# Designing a nanobody against a methylmalonyl-CoA mutase protein

A tyrosine sits at the heart of this site, on a strand flanked by helices and loops. It belongs to our target, a methylmalonyl-CoA mutase protein from Nitrososphaerota, and the binder is a 116-residue nanobody. Every structure and outcome here is a computed prediction, with no binding measured.

Target sequence: MKQKAQTRNIKILVAKLGLDGHDRGALVLCRAFRDAGMEVIYSGLFATPERVAQIAEDEDVDAIAMSLLNGAHGTLFPRVVKALKKKKINDVLVVGGGVIPEIDHKDLIKAGVDHVFGPGTPLPTIIDHINTGVAKLRKI

Starting nanobody: QVQLQESGGGLVQAGGSLRLSCVASGRTSDLIDFVWFRQAPGKERKFVAAITPEGTYYAESVKGRFTISRDNAKNTVHLQMNSLKPEDTAVYYCHSFSLRGGEEYWGKGTQVTVSS

Structure prediction before any mutation:
Amino acid sequence: MKQKAQTRNIKILVAKLGLDGHDRGALVLCRAFRDAGMEVIYSGLFATPERVAQIAEDEDVDAIAMSLLNGAHGTLFPRVVKALKKKKINDVLVVGGGVIPEIDHKDLIKAGVDHVFGPGTPLPTIIDHINTGVAKLRKI
Amino acid sequence: QVQLQESGGGLVQAGGSLRLSCVASGRTSDLIDFVWFRQAPGKERKFVAAITPEGTYYAESVKGRFTISRDNAKNTVHLQMNSLKPEDTAVYYCHSFSLRGGEEYWGKGTQVTVSS
């Protein structure tokens, strides 16, 4: 564990997309990421994909964790990726989670989402993946 | 270090009106959204209305009857409730969270009782 002083904290945007008024899951992620030592930015409720990309640009985040409970992931997650590409942002890890059927995971990956976590994925597993993925991007 | 305090609840006849207020105090500059939730006895807490930088949002059951508004000078959010129904009876909670850190805050709630 010996390179802690040389690794800057991960800045992560927790994004709550769409017309979903249920924010408990996203705020649980915010708490877990803070406890893991990350700098957390939270999009608020009802964020559009374009606003998420704008926040990511303005705050210069390392990662975006997208949370959604209402099944609109097939449209909204790819729109975040498209908005990032339009801004020429290529160095941000983009992960998604929530109630996302496994059959949809491959389509989201094809659309440019870096990873999709199934329901019930333990928080430490999510955190480890984000740490690893951001470290990979920083080496390039 | 944010405190939210609701007021304005009470007993009202069906068809009547109430105006709820939520006053935010403490380190409020980083609060971005304000949300009203309500909880009827024995039921889970449900979304009612939100005011965000992008606009206002309402649960379908209150759309057209309730209006959320914000007075930034007083750090106060209001919920104007018109055409009240017995089904609106609940404890109403003010909720917010910070942009930086995503820390959540809840008020203690205010009781609204709508009699038929």

Numbering runs sequentially along each chain, without an antibody scheme. Substitutions are always in the nanobody, and each variant is built from and compared with the best design so far, the incumbent.

1. What does F97V do in CDR3, where the phenylalanine touches the target's L27, Y42 and L45? Result: the variant ranks higher and becomes the incumbent. Valine keeps L27 and Y42, while the binder's I32 and P53 gain contacts with target G44 and R51. A smaller side chain may let the neighboring loops settle closer.

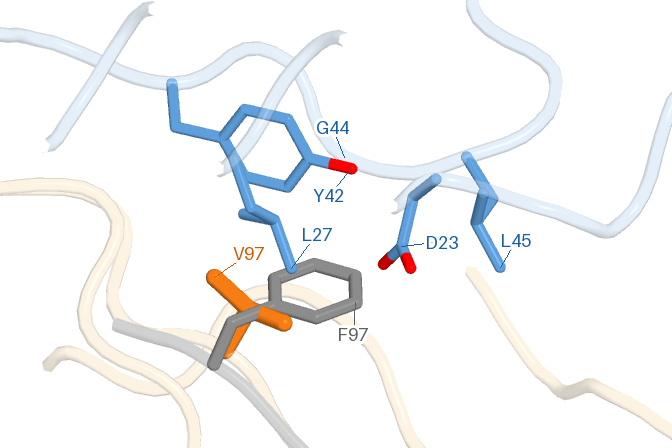
F97V near target L27, Y42 and L45, with the old side chain gray, the new one orange and target residues blue. In every panel, a dashed line is a polar contact in that particular model; the text goes by what most predictions agree on, which may be fewer bonds.

2. How does E54D fare in CDR2, where the glutamate hydrogen-bonds to target T48 and touches R51? Result: it ranks about level, so the incumbent stays. Aspartate keeps the bond to T48's backbone and trades the one to its side chain for a salt bridge with R51, perhaps an even exchange.

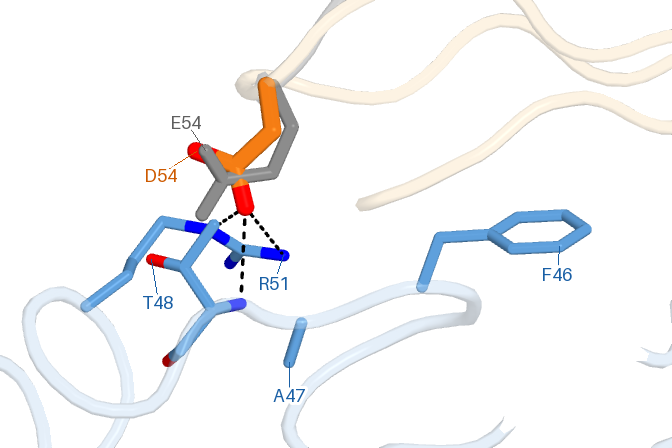
E54D beside target T48 and R51.

3. What about I32V, T52A and G101Y together? The isoleucine lies along target Y42, S43 and G44, the threonine grazes L45 and F46, and the glycine's backbone bonds to R34 and V40. Result: the set is predicted to weaken binding. Tyrosine rests against R34, E39 and V40 but loses the R34 hydrogen bond, and valine gives up S43. Either loss could matter.

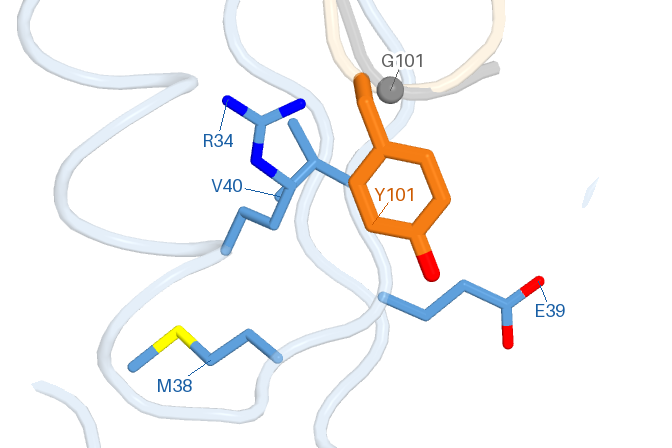
G101Y with target R34, E39 and V40.

4. What follows from L99Y, at a CDR3 leucine that touches target I41 and pairs its backbone with Y42? Result: this variant ranks far higher and takes over. Tyrosine preserves both interactions and reaches the target's helical I55 and E59, hydrogen-bonding to the latter. Its ring probably covers surface between strand and helix that leucine leaves open.

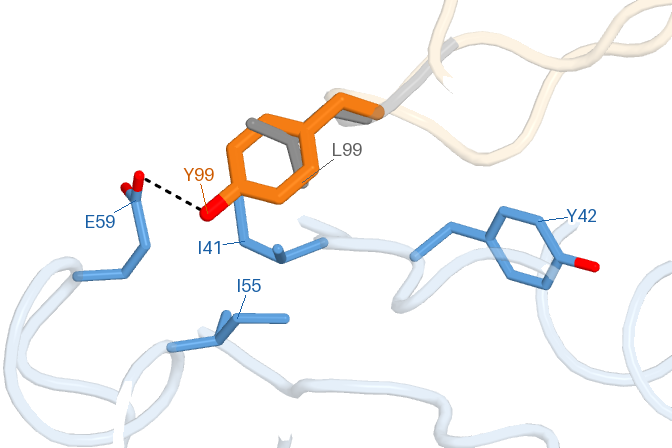
L99Y with target I41, Y42, I55 and E59.

5. How does G102F change things, given that this CDR3 glycine's backbone bonds to target R34? Result: the nanobody is far less likely to bind, by the model. Phenylalanine meets target C30, R31, R34 and V40, but the R34 bond goes, the binder's V97 and Y99 lose strand contacts, and its E104 nears the like-charged target D23. The ring seems to push the nanobody out of position.

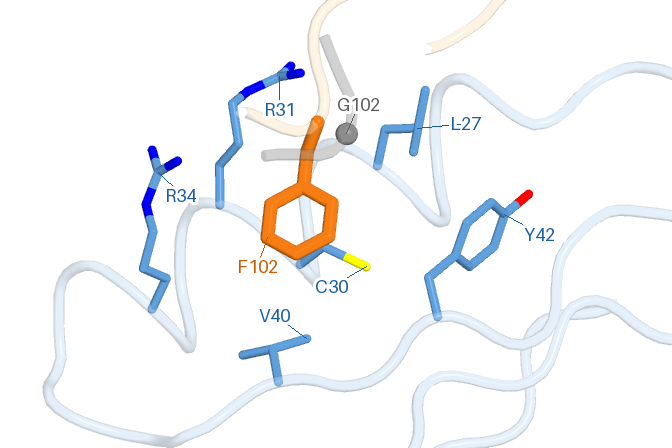
G102F near target C30, R31, R34 and V40, with the old binder overlaid on the new pose.

6. What do D33E, Y57F and S98T do? The CDR1 aspartate touches target G44 and L45 and bonds to L45's backbone, the tyrosine rests on F46, and the serine skims Y42. Result: together they are predicted to strengthen binding, and all are carried forward. Glutamate adds packing and a hydrogen bond with Y42, while the other two positions keep their contacts. That extra reach is a plausible cause, though it is not isolated.

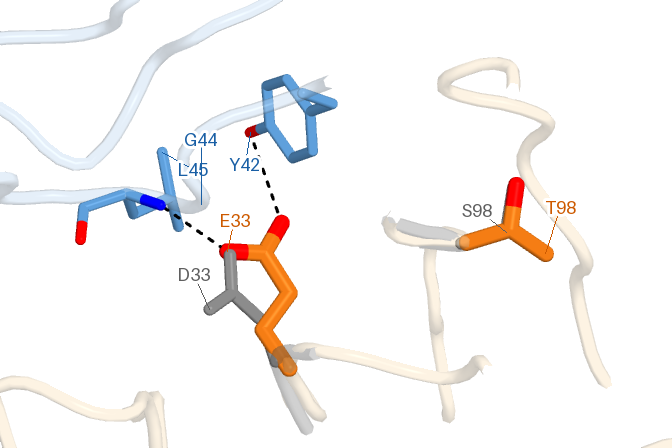
D33E and S98T with target Y42, G44 and L45.

7. Where do F57L, T98Y and Y99R lead? The phenylalanine touches target F46, the threonine brushes Y42, and the tyrosine spans I41, I55 and E59. Result: the variant ranks lower. Arginine forms a salt bridge with E59 but gives up the ring's packing, while contacts at the other two positions hold. Charge pairing may be a poor substitute for that packing.

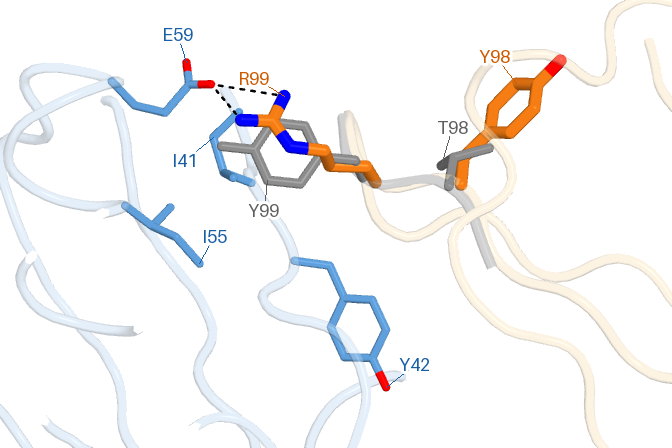
Y99R and T98Y with target I41, Y42, I55 and E59.

8. What happens with E33G, E54T and Y99V? Binder E33 bonds to target Y42 and L45, binder E54 engages T48 and R51, and the tyrosine covers I41, I55 and E59. Result: predicted binding is much weaker. Glycine makes no lasting contact, while threonine and valine bond only to the backbones of target F46 and Y42, respectively. Losses across all three CDRs probably add up.

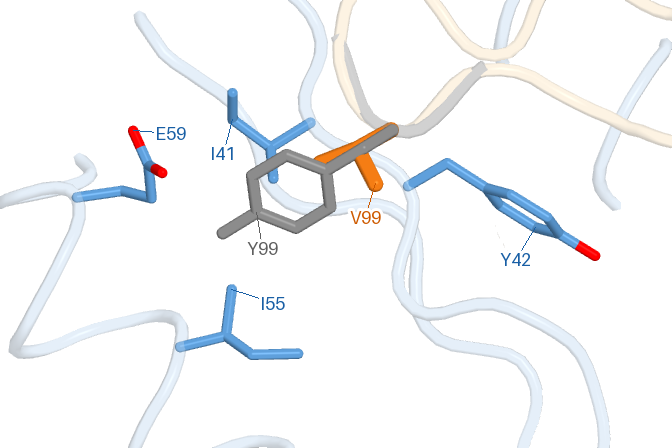
Y99V with target I41, Y42, I55 and E59.

9. What does G102E do, placing an acid where glycine's backbone bonds to target R34? Result: it ranks far lower. The model cannot place the nanobody reliably, so there are no contacts to interpret. As with phenylalanine, there may be too little room for the side chain.

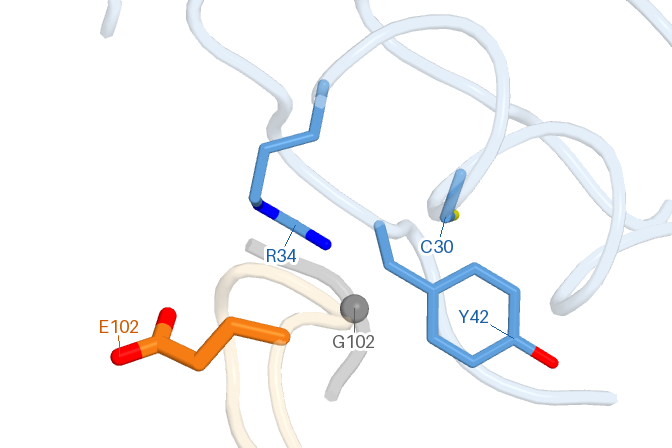
G102E near target C30, R34 and Y42.

10. How does F57R compare, replacing the CDR2 ring that leans on target F46? Result: predicted binding is essentially unchanged, and the incumbent remains. Arginine also lies against F46, suggesting that this contact does not require an aromatic partner.

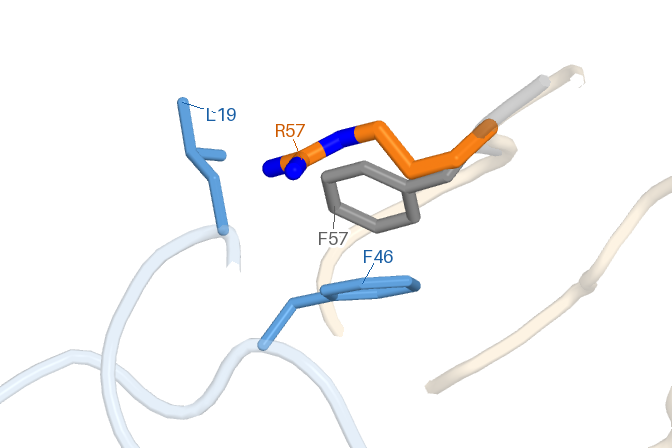
F57R beside target L19 and F46.

11. What comes of E33D, F34M and E54D? Binder E33 bonds to target Y42 and L45, binder F34 has no stable target contact, and binder E54 engages A47, T48 and R51. Result: the variant ranks about the same and is not adopted. The binder's D33 keeps only the L45 backbone bond, its M34 stays uninvolved, and its D54 retains the salt bridge and bonds to T48's side chain. The Y42 bond may be dispensable, or its loss offset.

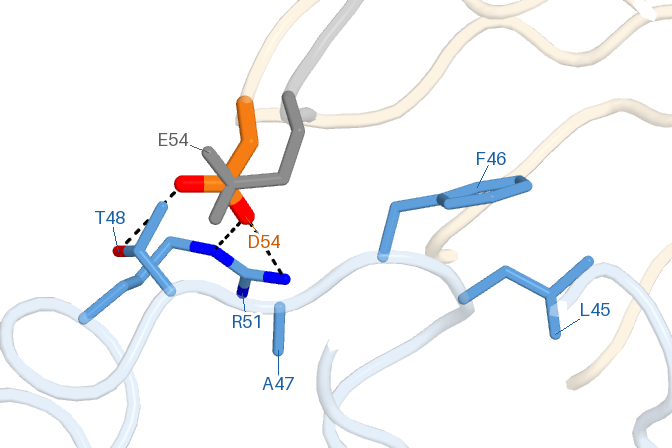
E54D with target A47, T48 and R51.

12. What is the effect of Y99F, which removes the hydroxyl that bonds to target E59? Result: the design is about as likely to bind, by the model, and tyrosine stays. Phenylalanine still touches I41, I55 and E59, so the ring appears to matter more than that hydrogen bond.

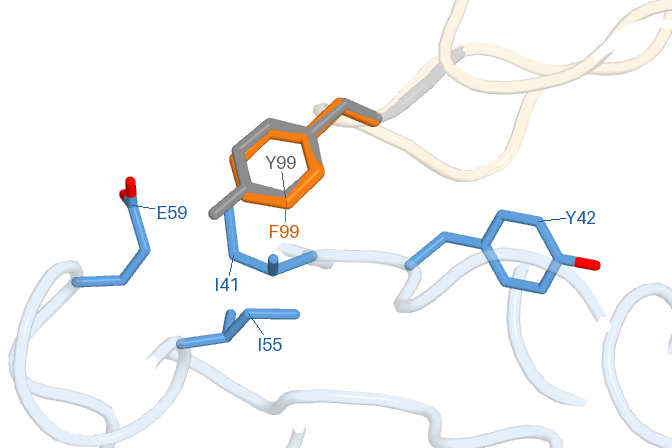
Y99F with target I41, Y42, I55 and E59.

13. And Y99I, which puts a branched side chain where the ring spans target I41, I55 and E59? Result: it ranks lower. Isoleucine keeps I41 and the backbone pairing with Y42 but misses both helix residues. Being hydrophobic is apparently not enough without the reach.

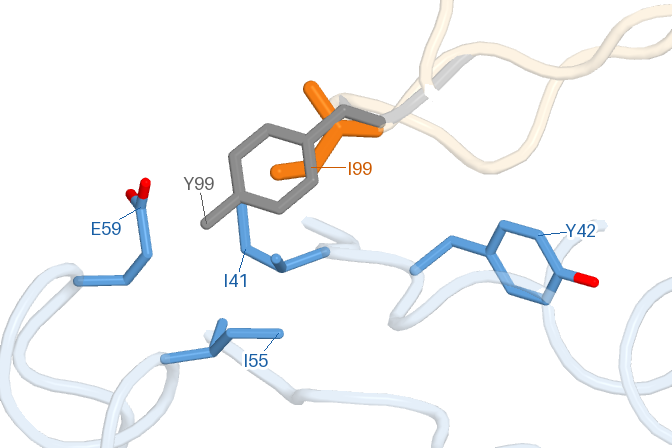
Y99I with target I41, Y42, I55 and E59.

14. How does Y99V fare alone, replacing the same ring over target I41, I55 and E59? Result: it is predicted to weaken binding. Valine retains only the backbone bond to Y42, again pointing to lost packing. The drop is smaller than in variant 8, suggesting that E33G, E54T or both added to the cost there.

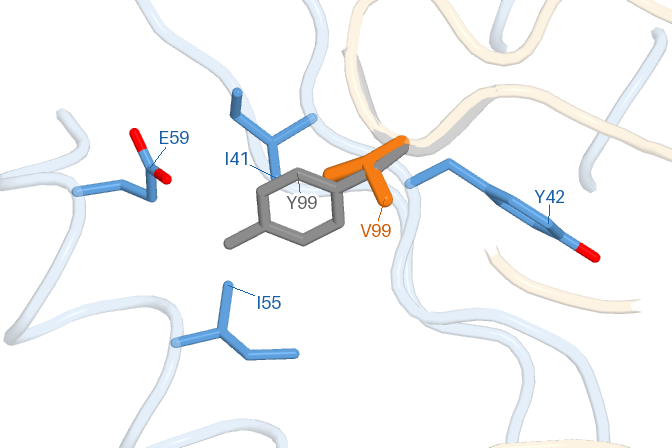
Y99V near target I41, Y42, I55 and E59.

15. What does the charge reversal E33K do, where glutamate bonds to target Y42 and the backbone of L45? Result: the variant ranks far lower. Lysine finds a salt bridge with target D23 and still touches Y42 and L45, but both hydrogen bonds vanish. The L45 backbone probably needs an acceptor, which either acid supplies and lysine cannot.

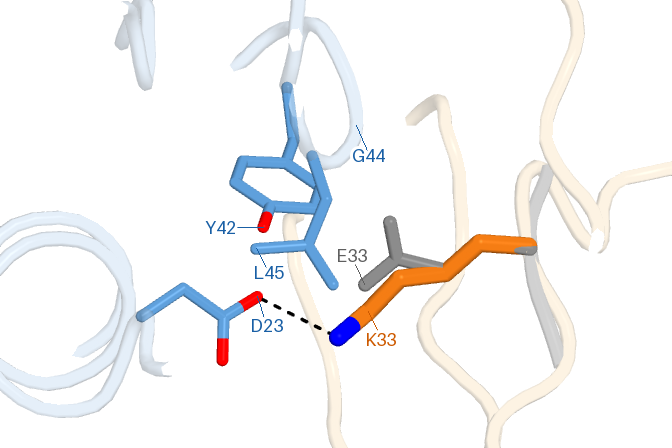
E33K with target D23, Y42, G44 and L45.

16. How do A50L, R100Y and G101A combine? The alanine grazes target L45 and F46, the arginine touches I41 and forms a salt bridge with E59, and the glycine bonds to R34 and V40. Result: binding is less likely, by the model. Leucine makes fuller contact, the new alanine keeps both backbone bonds, and tyrosine replaces the salt bridge with a hydrogen bond. The lost charge may matter, as may contacts shed by the binder's E33, P53 and E54.

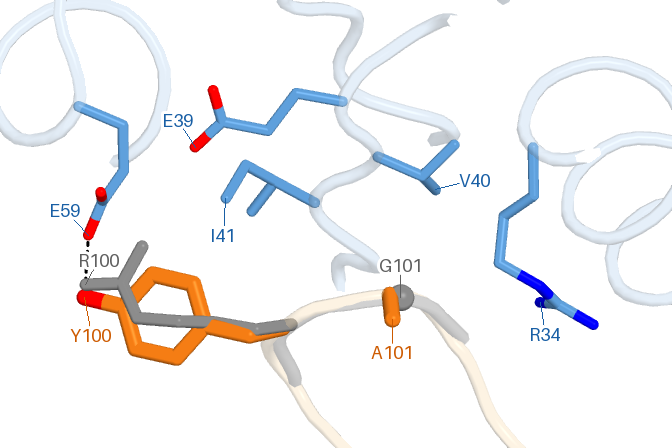
R100Y and G101A with target R34, V40, I41 and E59.

17. What about F57I, R100G and G102D, at positions that engage target F46, I41 and E59, and R34, respectively? Result: the variant ranks far lower. No dependable binding arrangement emerges, so contacts cannot explain it. The other substitutions at binder position 102 make G102D a suspect, though losing the arginine could contribute.

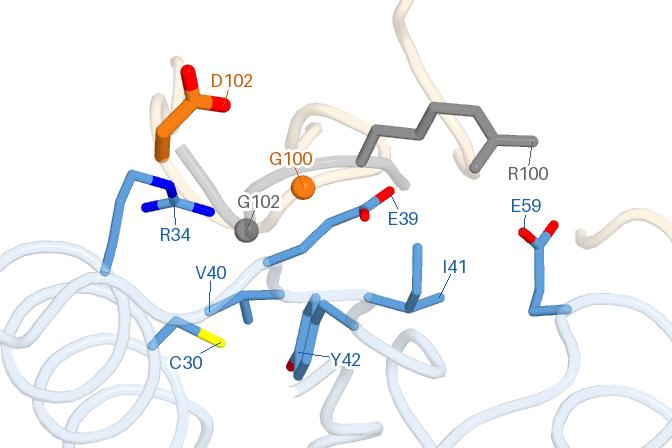
R100G and G102D near target R34, I41 and E59.

The best design overall is variant 6, which carries D33E, Y57F, F97V, S98T and L99Y. It ranks far higher than the starting nanobody, and its interface is predicted with confidence.

Final nanobody: QVQLQESGGGLVQAGGSLRLSCVASGRTSDLIEFVWFRQAPGKERKFVAAITPEGTFYAESVKGRFTISRDNAKNTVHLQMNSLKPEDTAVYYCHSVTYRGGEEYWGKGTQVTVSS

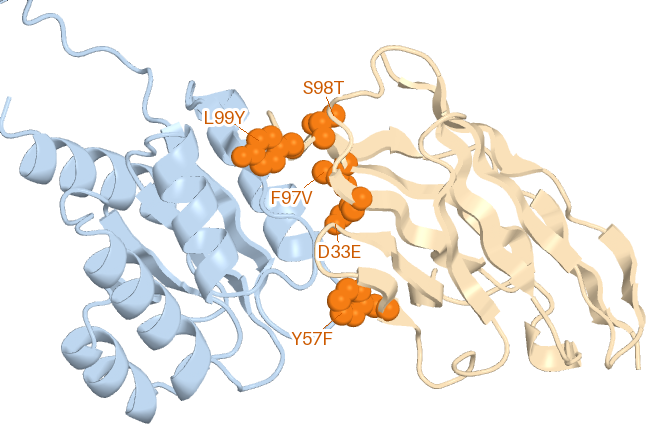
The final complex, with the target pale blue, the binder pale orange and side chains that differ from the start as orange spheres.

The predictions favor a binder whose CDR3 backbone pairs with the target strand at V40 and Y42. Along that loop, they prefer valine to phenylalanine at position 97, and an aromatic ring at 99 that reaches from target I41 to I55 and E59. The best design also keeps arginine at 100, paired with target E59, and glycine at 101, though neither is tested alone.

Outside CDR3, the predictions favor an acid at binder position 33 to bond with the backbone of target L45. Either acid serves at 54, facing target T48 and R51, while 57 tolerates phenylalanine or arginine against target F46.

The changes to avoid, by the model, are lysine at 33, smaller aliphatic side chains at 99, and bulky or acidic replacements for the glycine at 102, whose backbone bonds to target R34.